# Antibody recognition of a helical surface on Pectinatus deoxyadenosine/deoxycytidine kinase

The surface covered by this antibody Fv is largely helical. It comprises the C-terminal stretch of deoxyadenosine/deoxycytidine kinase from Pectinatus and a neighbouring patch from near the N-terminus, and it mixes hydrophobic with charged side chains. All structures and outcomes described here are computed predictions, and none is an experimental measurement.

Target sequence: MIITVVGICASGKSTLVKGLRNFGYDAHNIAQEHSCVQKLWQKNQPDLLILLDAQLVSVQKRRRPSWTQERIDIQHERLLNARENCNLYIQTDTLSIDQVLTKAIDYIKNYHIIAAN

Starting antibody: VH: DVQLQESGPSLVKPSQTLSLTCSVTGDSITRFIWSWIRKFPGNRLEYMGYVNPKGKTYYNPSLKSRISITRDTSKNQYYLDLNSVTTEDTATYYCANLTDDYWGQGTLVTVSA VL: DIVLTQSPATLSVTPGNSVSLSCRASQSISYLLHWYQQKSHESPRLLIKYVALKASGIPSRFSGSGSGTDFTLSINSVETEDFGMYFCQQDYNEHVTFGGGTKLEIK

Numbering runs sequentially along each chain rather than by an antibody scheme. Antibody residues are marked heavy or light, and all others belong to the target. Each variant is made from and compared with the parent, the best design so far.

## 1. Light L32E, Y50V and L53N

In the starting design, light Leu32 rests against Lys109. Light Tyr50 contacts Phe23 and Ile105 and hydrogen-bonds to Asp106, while light Leu53 sits among Phe23, Asp98, Leu101 and Thr102. The variant is predicted to bind far more weakly and is dropped. It has no reliable modelled pose, so lost hydrophobic packing is only a plausible explanation.

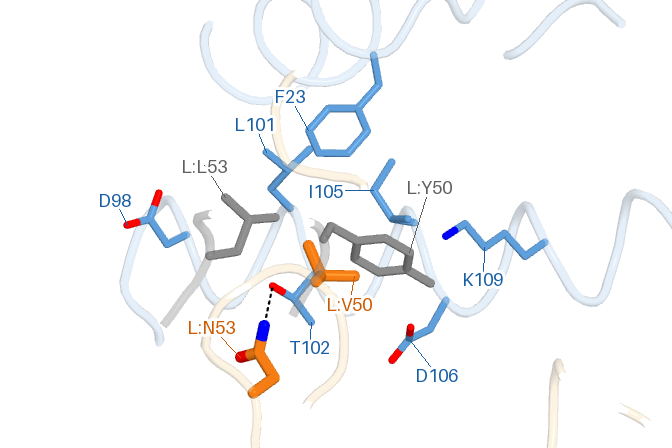
Light Y50V and L53N with target Phe23, Asp106 and nearby residues, showing old side chains in gray, new ones in orange and the target in blue. Here and below, any dashes link polar atoms that lie close in one sampled model; the text follows the consensus of the predictions, so the two can differ.

## 2. Heavy T30S and light A52I

Heavy Thr30 makes no lasting target contact, and light Ala52, in CDR-L2, only grazes Asp98. Predicted binding is tighter, and the variant becomes the parent. Light Ile52 now reaches Phe23, although light Lys49 loses its packing against Asp106. Since heavy Ser30 remains out of contact, added cover over the aromatic ring is the likelier cause, but neither substitution is tested alone.

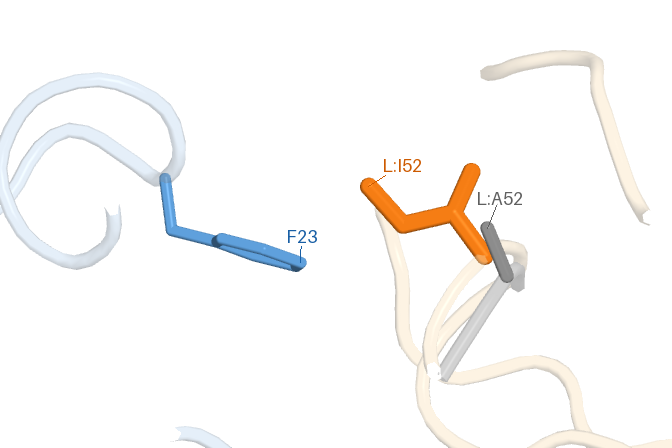
Light A52I with target Phe23.

## 3. Heavy T99G with light Y31K and L32R

Heavy Thr99, in CDR-H3, lies against Asp106. In CDR-L1, light Tyr31 contacts Phe23 and hydrogen-bonds to Tyr25, and light Leu32 meets Lys109. This combination is predicted to bind far more weakly. Heavy Gly99 scarcely reaches Asp106, light Lys31 keeps Phe23 and bonds to the Asn22 backbone, and light Arg32 puts a positive charge beside Lys109. Repulsion and lost packing may both contribute.

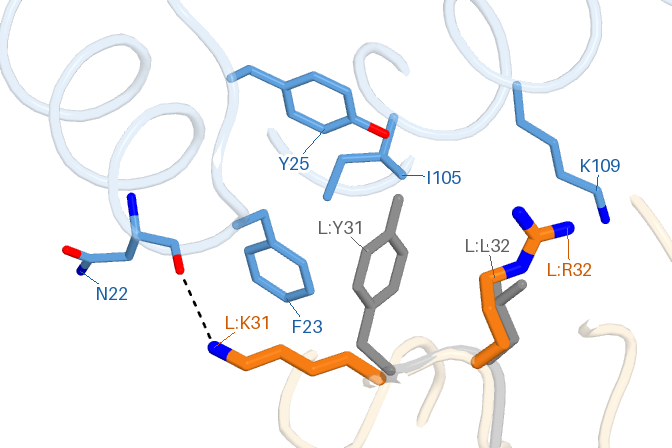
Light Y31K and L32R with target Asn22, Phe23, Tyr25 and Lys109.

## 4. Light Y31T and K49S

Light Tyr31 engages Phe23 and Tyr25, while the framework residue light Lys49 touches Thr102 and forms a salt bridge with Asp106. Predicted binding is about unchanged, and the parent stays. Light Thr31 retains Phe23, but light Ser49 only brushes Thr102. New heavy-chain contacts with Asn110, Ile113 and Ala116 may offset the missing polar interactions.

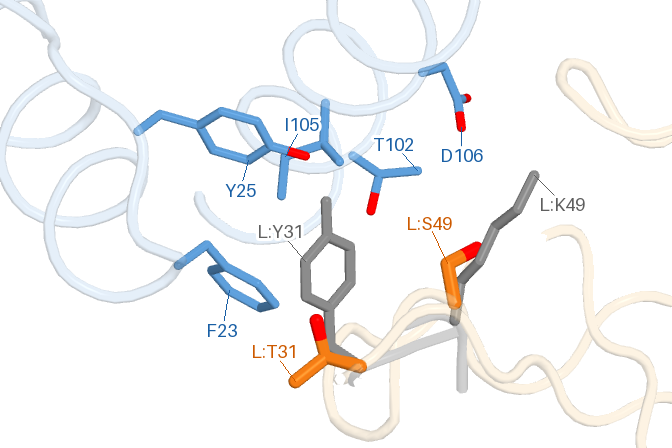
Light Y31T and K49S with target Phe23, Tyr25, Thr102 and Asp106.

## 5. Light L32D

Light Leu32 offers a nonpolar surface to Lys109. With aspartate in its place, the antibody is predicted to bind more tightly, and the substitution is carried forward. Light Asp32 forms a salt bridge with Lys109, while light Asp91 loses its own bridge to that lysine. The gain belongs to this single substitution and probably reflects a better-placed negative charge.

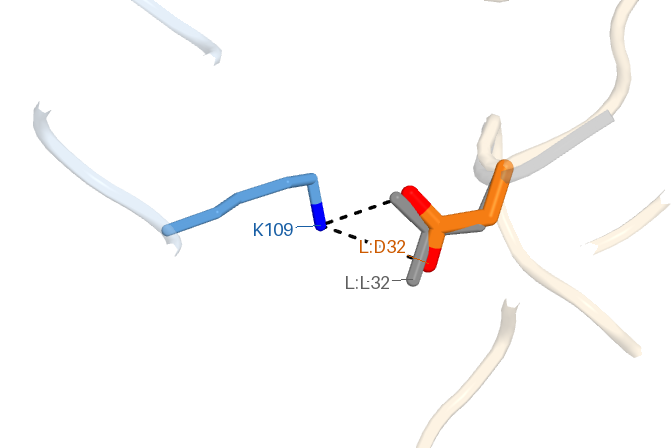
Light L32D with target Lys109.

## 6. Heavy R31L

Heavy Arg31, in CDR-H1, has no persistent contact with the kinase. The variant is predicted to bind about as tightly as the parent and is not kept. The leucine also finds no partner, which probably explains why removing the charge matters little.

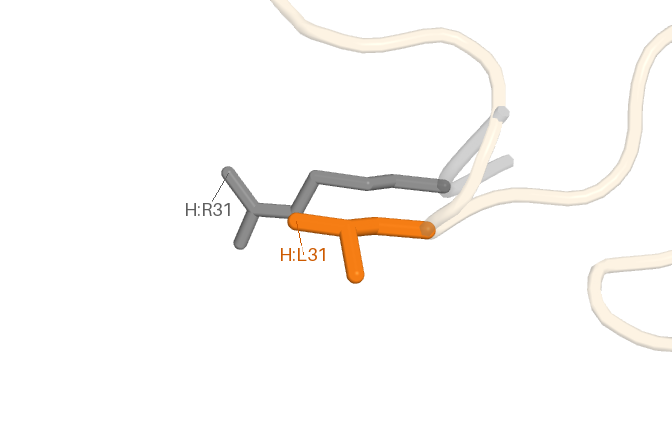
Heavy R31L, with no target residue near enough to draw.

## 7. Light Y50N, L53M and K54Y

Light Tyr50 lies against Phe23, Ile105 and Lys109 and bonds to Asp106. Light Leu53 covers the patch around Leu101, and the backbone of light Lys54 hydrogen-bonds to Asp98. Replacing all three gives far weaker predicted binding. No dependable pose emerges, though the loss of closely fitting CDR-L2 side chains is a reasonable suspect.

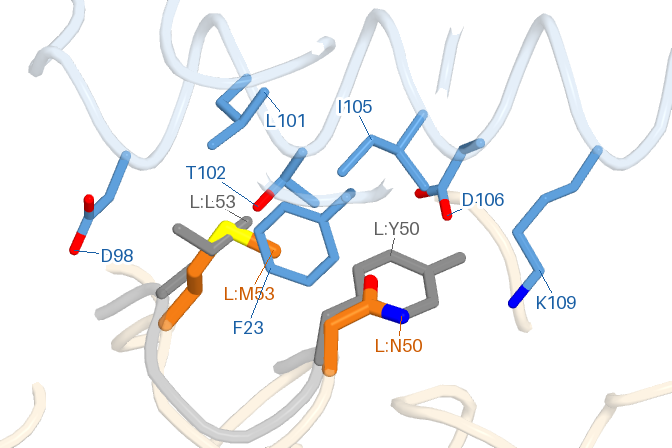
Light L53M and Y50N with target Phe23, Leu101, Ile105 and Asp106.

## 8. Light D32W and S56L

Light Asp32 pairs with Lys109, and light Ser56 just reaches Gln99. The variant is predicted to bind more weakly. Light Trp32 lies against Ile105 and Lys109, light Leu56 meets Gln99, and light Tyr50 exchanges its Lys109 contact for Thr102. The added nonpolar contact apparently fails to repay the lost salt bridge.

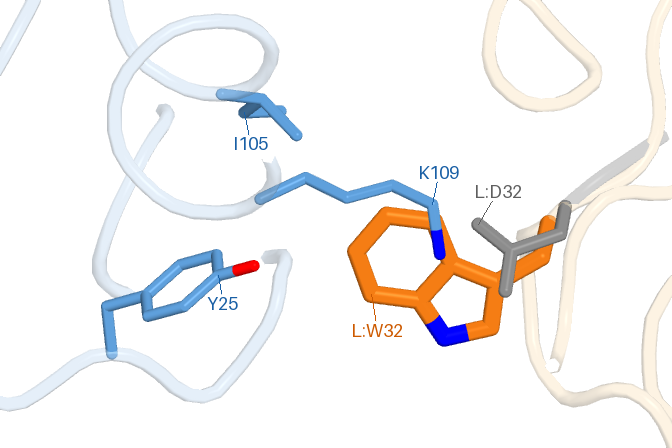
Light D32W with target Tyr25, Ile105 and Lys109.

## 9. Heavy T99H and light L53R

Heavy Thr99 touches Asp106, and light Leu53 nestles among Phe23, Asp98, Leu101 and Thr102. Far weaker binding is predicted for this pair. Heavy His99 gains a hydrogen bond to Asp106 and light Arg53 a salt bridge to Asp98, but light Tyr31 loses Phe23, and light Tyr50 loses both Phe23 and Ile105. The new polar bonds seem to be worth less than the disturbed hydrophobic cluster.

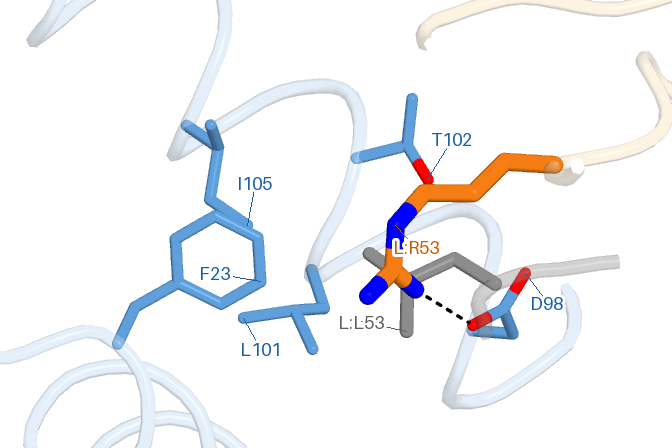
Light L53R with target Phe23, Asp98, Leu101, Thr102 and Ile105.

## 10. Light Y50D and L53Y

Light Tyr50 and light Leu53 share Phe23 and together span the helix from Asp98 to Lys109. This variant is predicted to bind far more weakly and cannot be placed reliably on the target. On chemical grounds, aspartate could repel Asp106, and tyrosine could crowd the space that leucine fills.

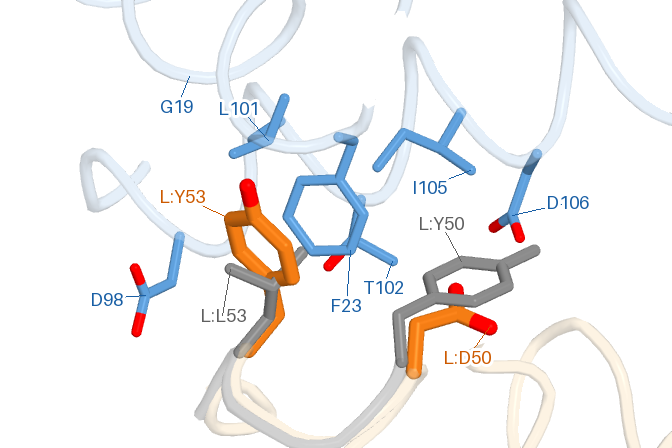
Light Y50D and L53Y, laid onto the parent's pose, with target Phe23, Asp98, Asp106 and nearby residues.

## 11. Heavy W34D and D100L with light Y31K

Neither heavy Trp34 nor heavy Asp100 contacts the target consistently, while light Tyr31 touches Phe23 and Tyr25 and hydrogen-bonds to the latter. The variant is predicted to bind more tightly, and all three substitutions pass into the parent. Light Lys31 keeps only Phe23. Elsewhere, heavy Ile33 gains contact with Ile114, heavy Tyr50 meets Ile113, and heavy Asn52 bonds to the Ile113 backbone. The heavy-chain loops may have settled differently, but no single substitution can be credited.

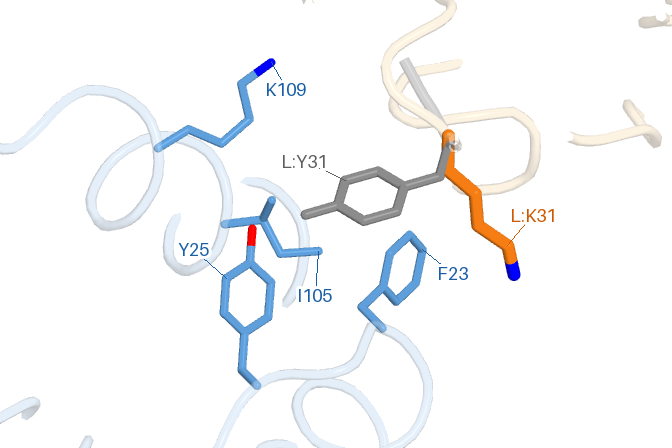
Light Y31K with target Phe23, Tyr25, Ile105 and Lys109.

## 12. Heavy N52I and L98Q with light I52L

Heavy Asn52 bonds to the Ile113 backbone, heavy Leu98 rests on Asn110 and Ile113, and light Ile52 covers Phe23. Here the prediction is weaker binding. All three replacements make only glancing contacts, and heavy Ile33 loses Ile114. An isoleucine side chain cannot supply the hydrogen bond, so that loss and looser packing probably share the cost.

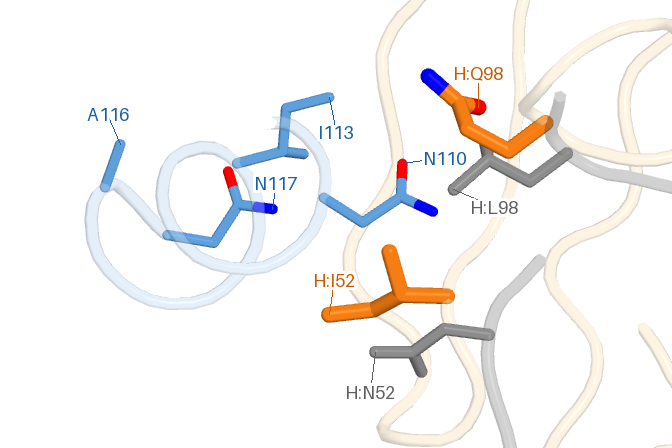
Heavy L98Q and N52I with target Asn110, Ile113, Ala116 and Asn117.

## 13. Heavy I33F and L98N with light L53V

Heavy Ile33 contacts Ile114, heavy Leu98 meets Asn110 and Ile113, and light Leu53 fills the site beside Phe23 and Leu101. The variant is predicted to bind far more weakly. Its pose is too uncertain to explain why, although reshaping three hydrophobic contacts at once could spoil the fit of both chains.

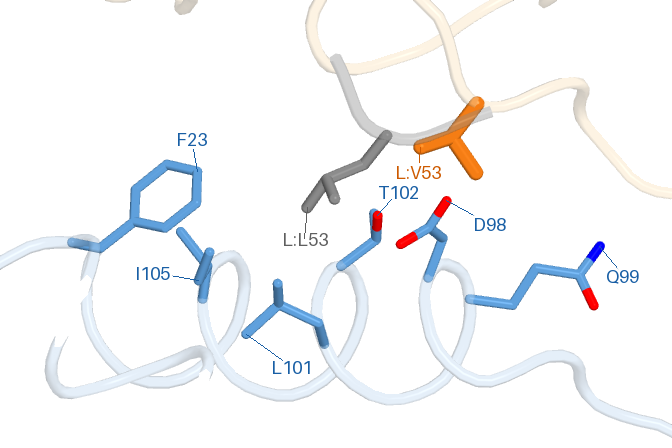
Light L53V with target Phe23, Asp98, Leu101 and Thr102.

## 14. Heavy T99L with light L53R and S56N

Heavy Thr99 adjoins Asp106, light Leu53 contacts Phe23 and the helix beside it, and light Ser56 skims Gln99. Predicted binding is far weaker. Heavy Leu99 keeps Asp106, light Asn56 bonds to Gln99, and light Arg53 bridges to Asp98 while touching Leu101. However, light positions 52 and 53 both lose Phe23, and light Lys54 loses its backbone bond. As in variant 9, arginine accompanies poorer coverage of Phe23, a likely source of the penalty.

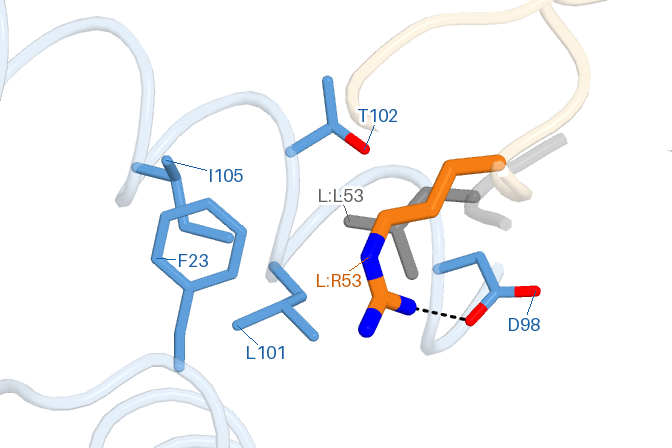
Light L53R with target Phe23, Asp98, Leu101, Thr102 and Ile105.

## 15. Light I52K and K54H

Light Ile52 lies against Phe23, and light Lys54 bonds to Asp98 through its backbone. Predicted binding is essentially unchanged, so the parent is retained. Light Lys52 still covers Phe23, presumably with its methylene groups, and light His54 preserves the backbone bond. Keeping both interactions may explain the tolerance, even though light Leu53 loses Thr102.

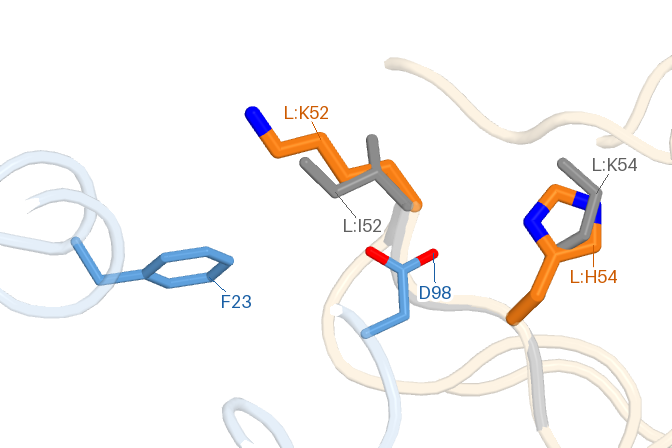
Light I52K and K54H with target Phe23 and Asp98.

## The resulting design

The best design is variant 11, which carries heavy T30S, W34D and D100L with light Y31K, L32D and A52I. It is predicted to bind far more tightly than the starting antibody, and its interface is modelled with confidence.

Final antibody: VH: DVQLQESGPSLVKPSQTLSLTCSVTGDSISRFIDSWIRKFPGNRLEYMGYVNPKGKTYYNPSLKSRISITRDTSKNQYYLDLNSVTTEDTATYYCANLTLDYWGQGTLVTVSA VL: DIVLTQSPATLSVTPGNSVSLSCRASQSISKDLHWYQQKSHESPRLLIKYVILKASGIPSRFSGSGSGTDFTLSINSVETEDFGMYFCQQDYNEHVTFGGGTKLEIK

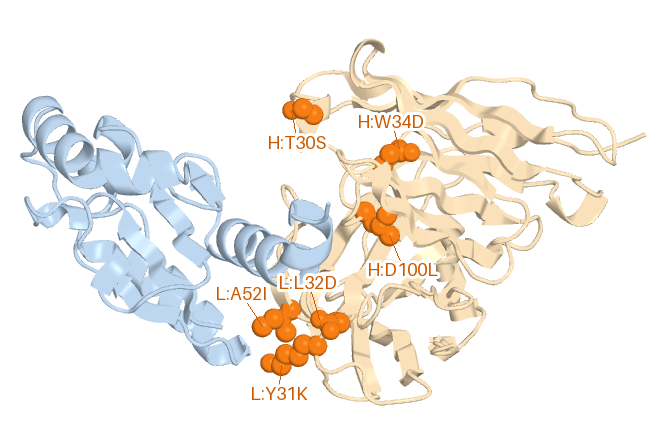
The whole final complex, with the target in pale blue, the antibody in pale orange and side chains that differ from the start as orange spheres.

## What this surface asks of a binder

The predictions favor close hydrophobic cover over Phe23, Leu101 and Ile105. Leucine at light 53 and tyrosine at light 50 supply it, and the tyrosine also bonds to Asp106. Every variant replacing light Leu53 fares far worse in prediction, although neither residue is ever changed alone. Light 52 appears to benefit from a side chain that reaches Phe23, as isoleucine and lysine do.

Opposite Lys109, the predictions favor aspartate at light 32, the only gain traced to a single substitution. Light Asp91 also pairs with that lysine in the final model. Toward the target's C-terminus, the favored arrangement has heavy Ile33, Tyr50 and Leu98 covering Ile113 and Ile114, with heavy Asn52 bonding to the backbone.

Heavy 31 and light 31, 49 and 54 each tolerate at least one replacement. The changes to avoid, judging from combined substitutions, are positive or bulky residues at light 32, polar replacements for heavy Leu98, and new salt bridges or hydrogen bonds that come at the expense of packing around Phe23.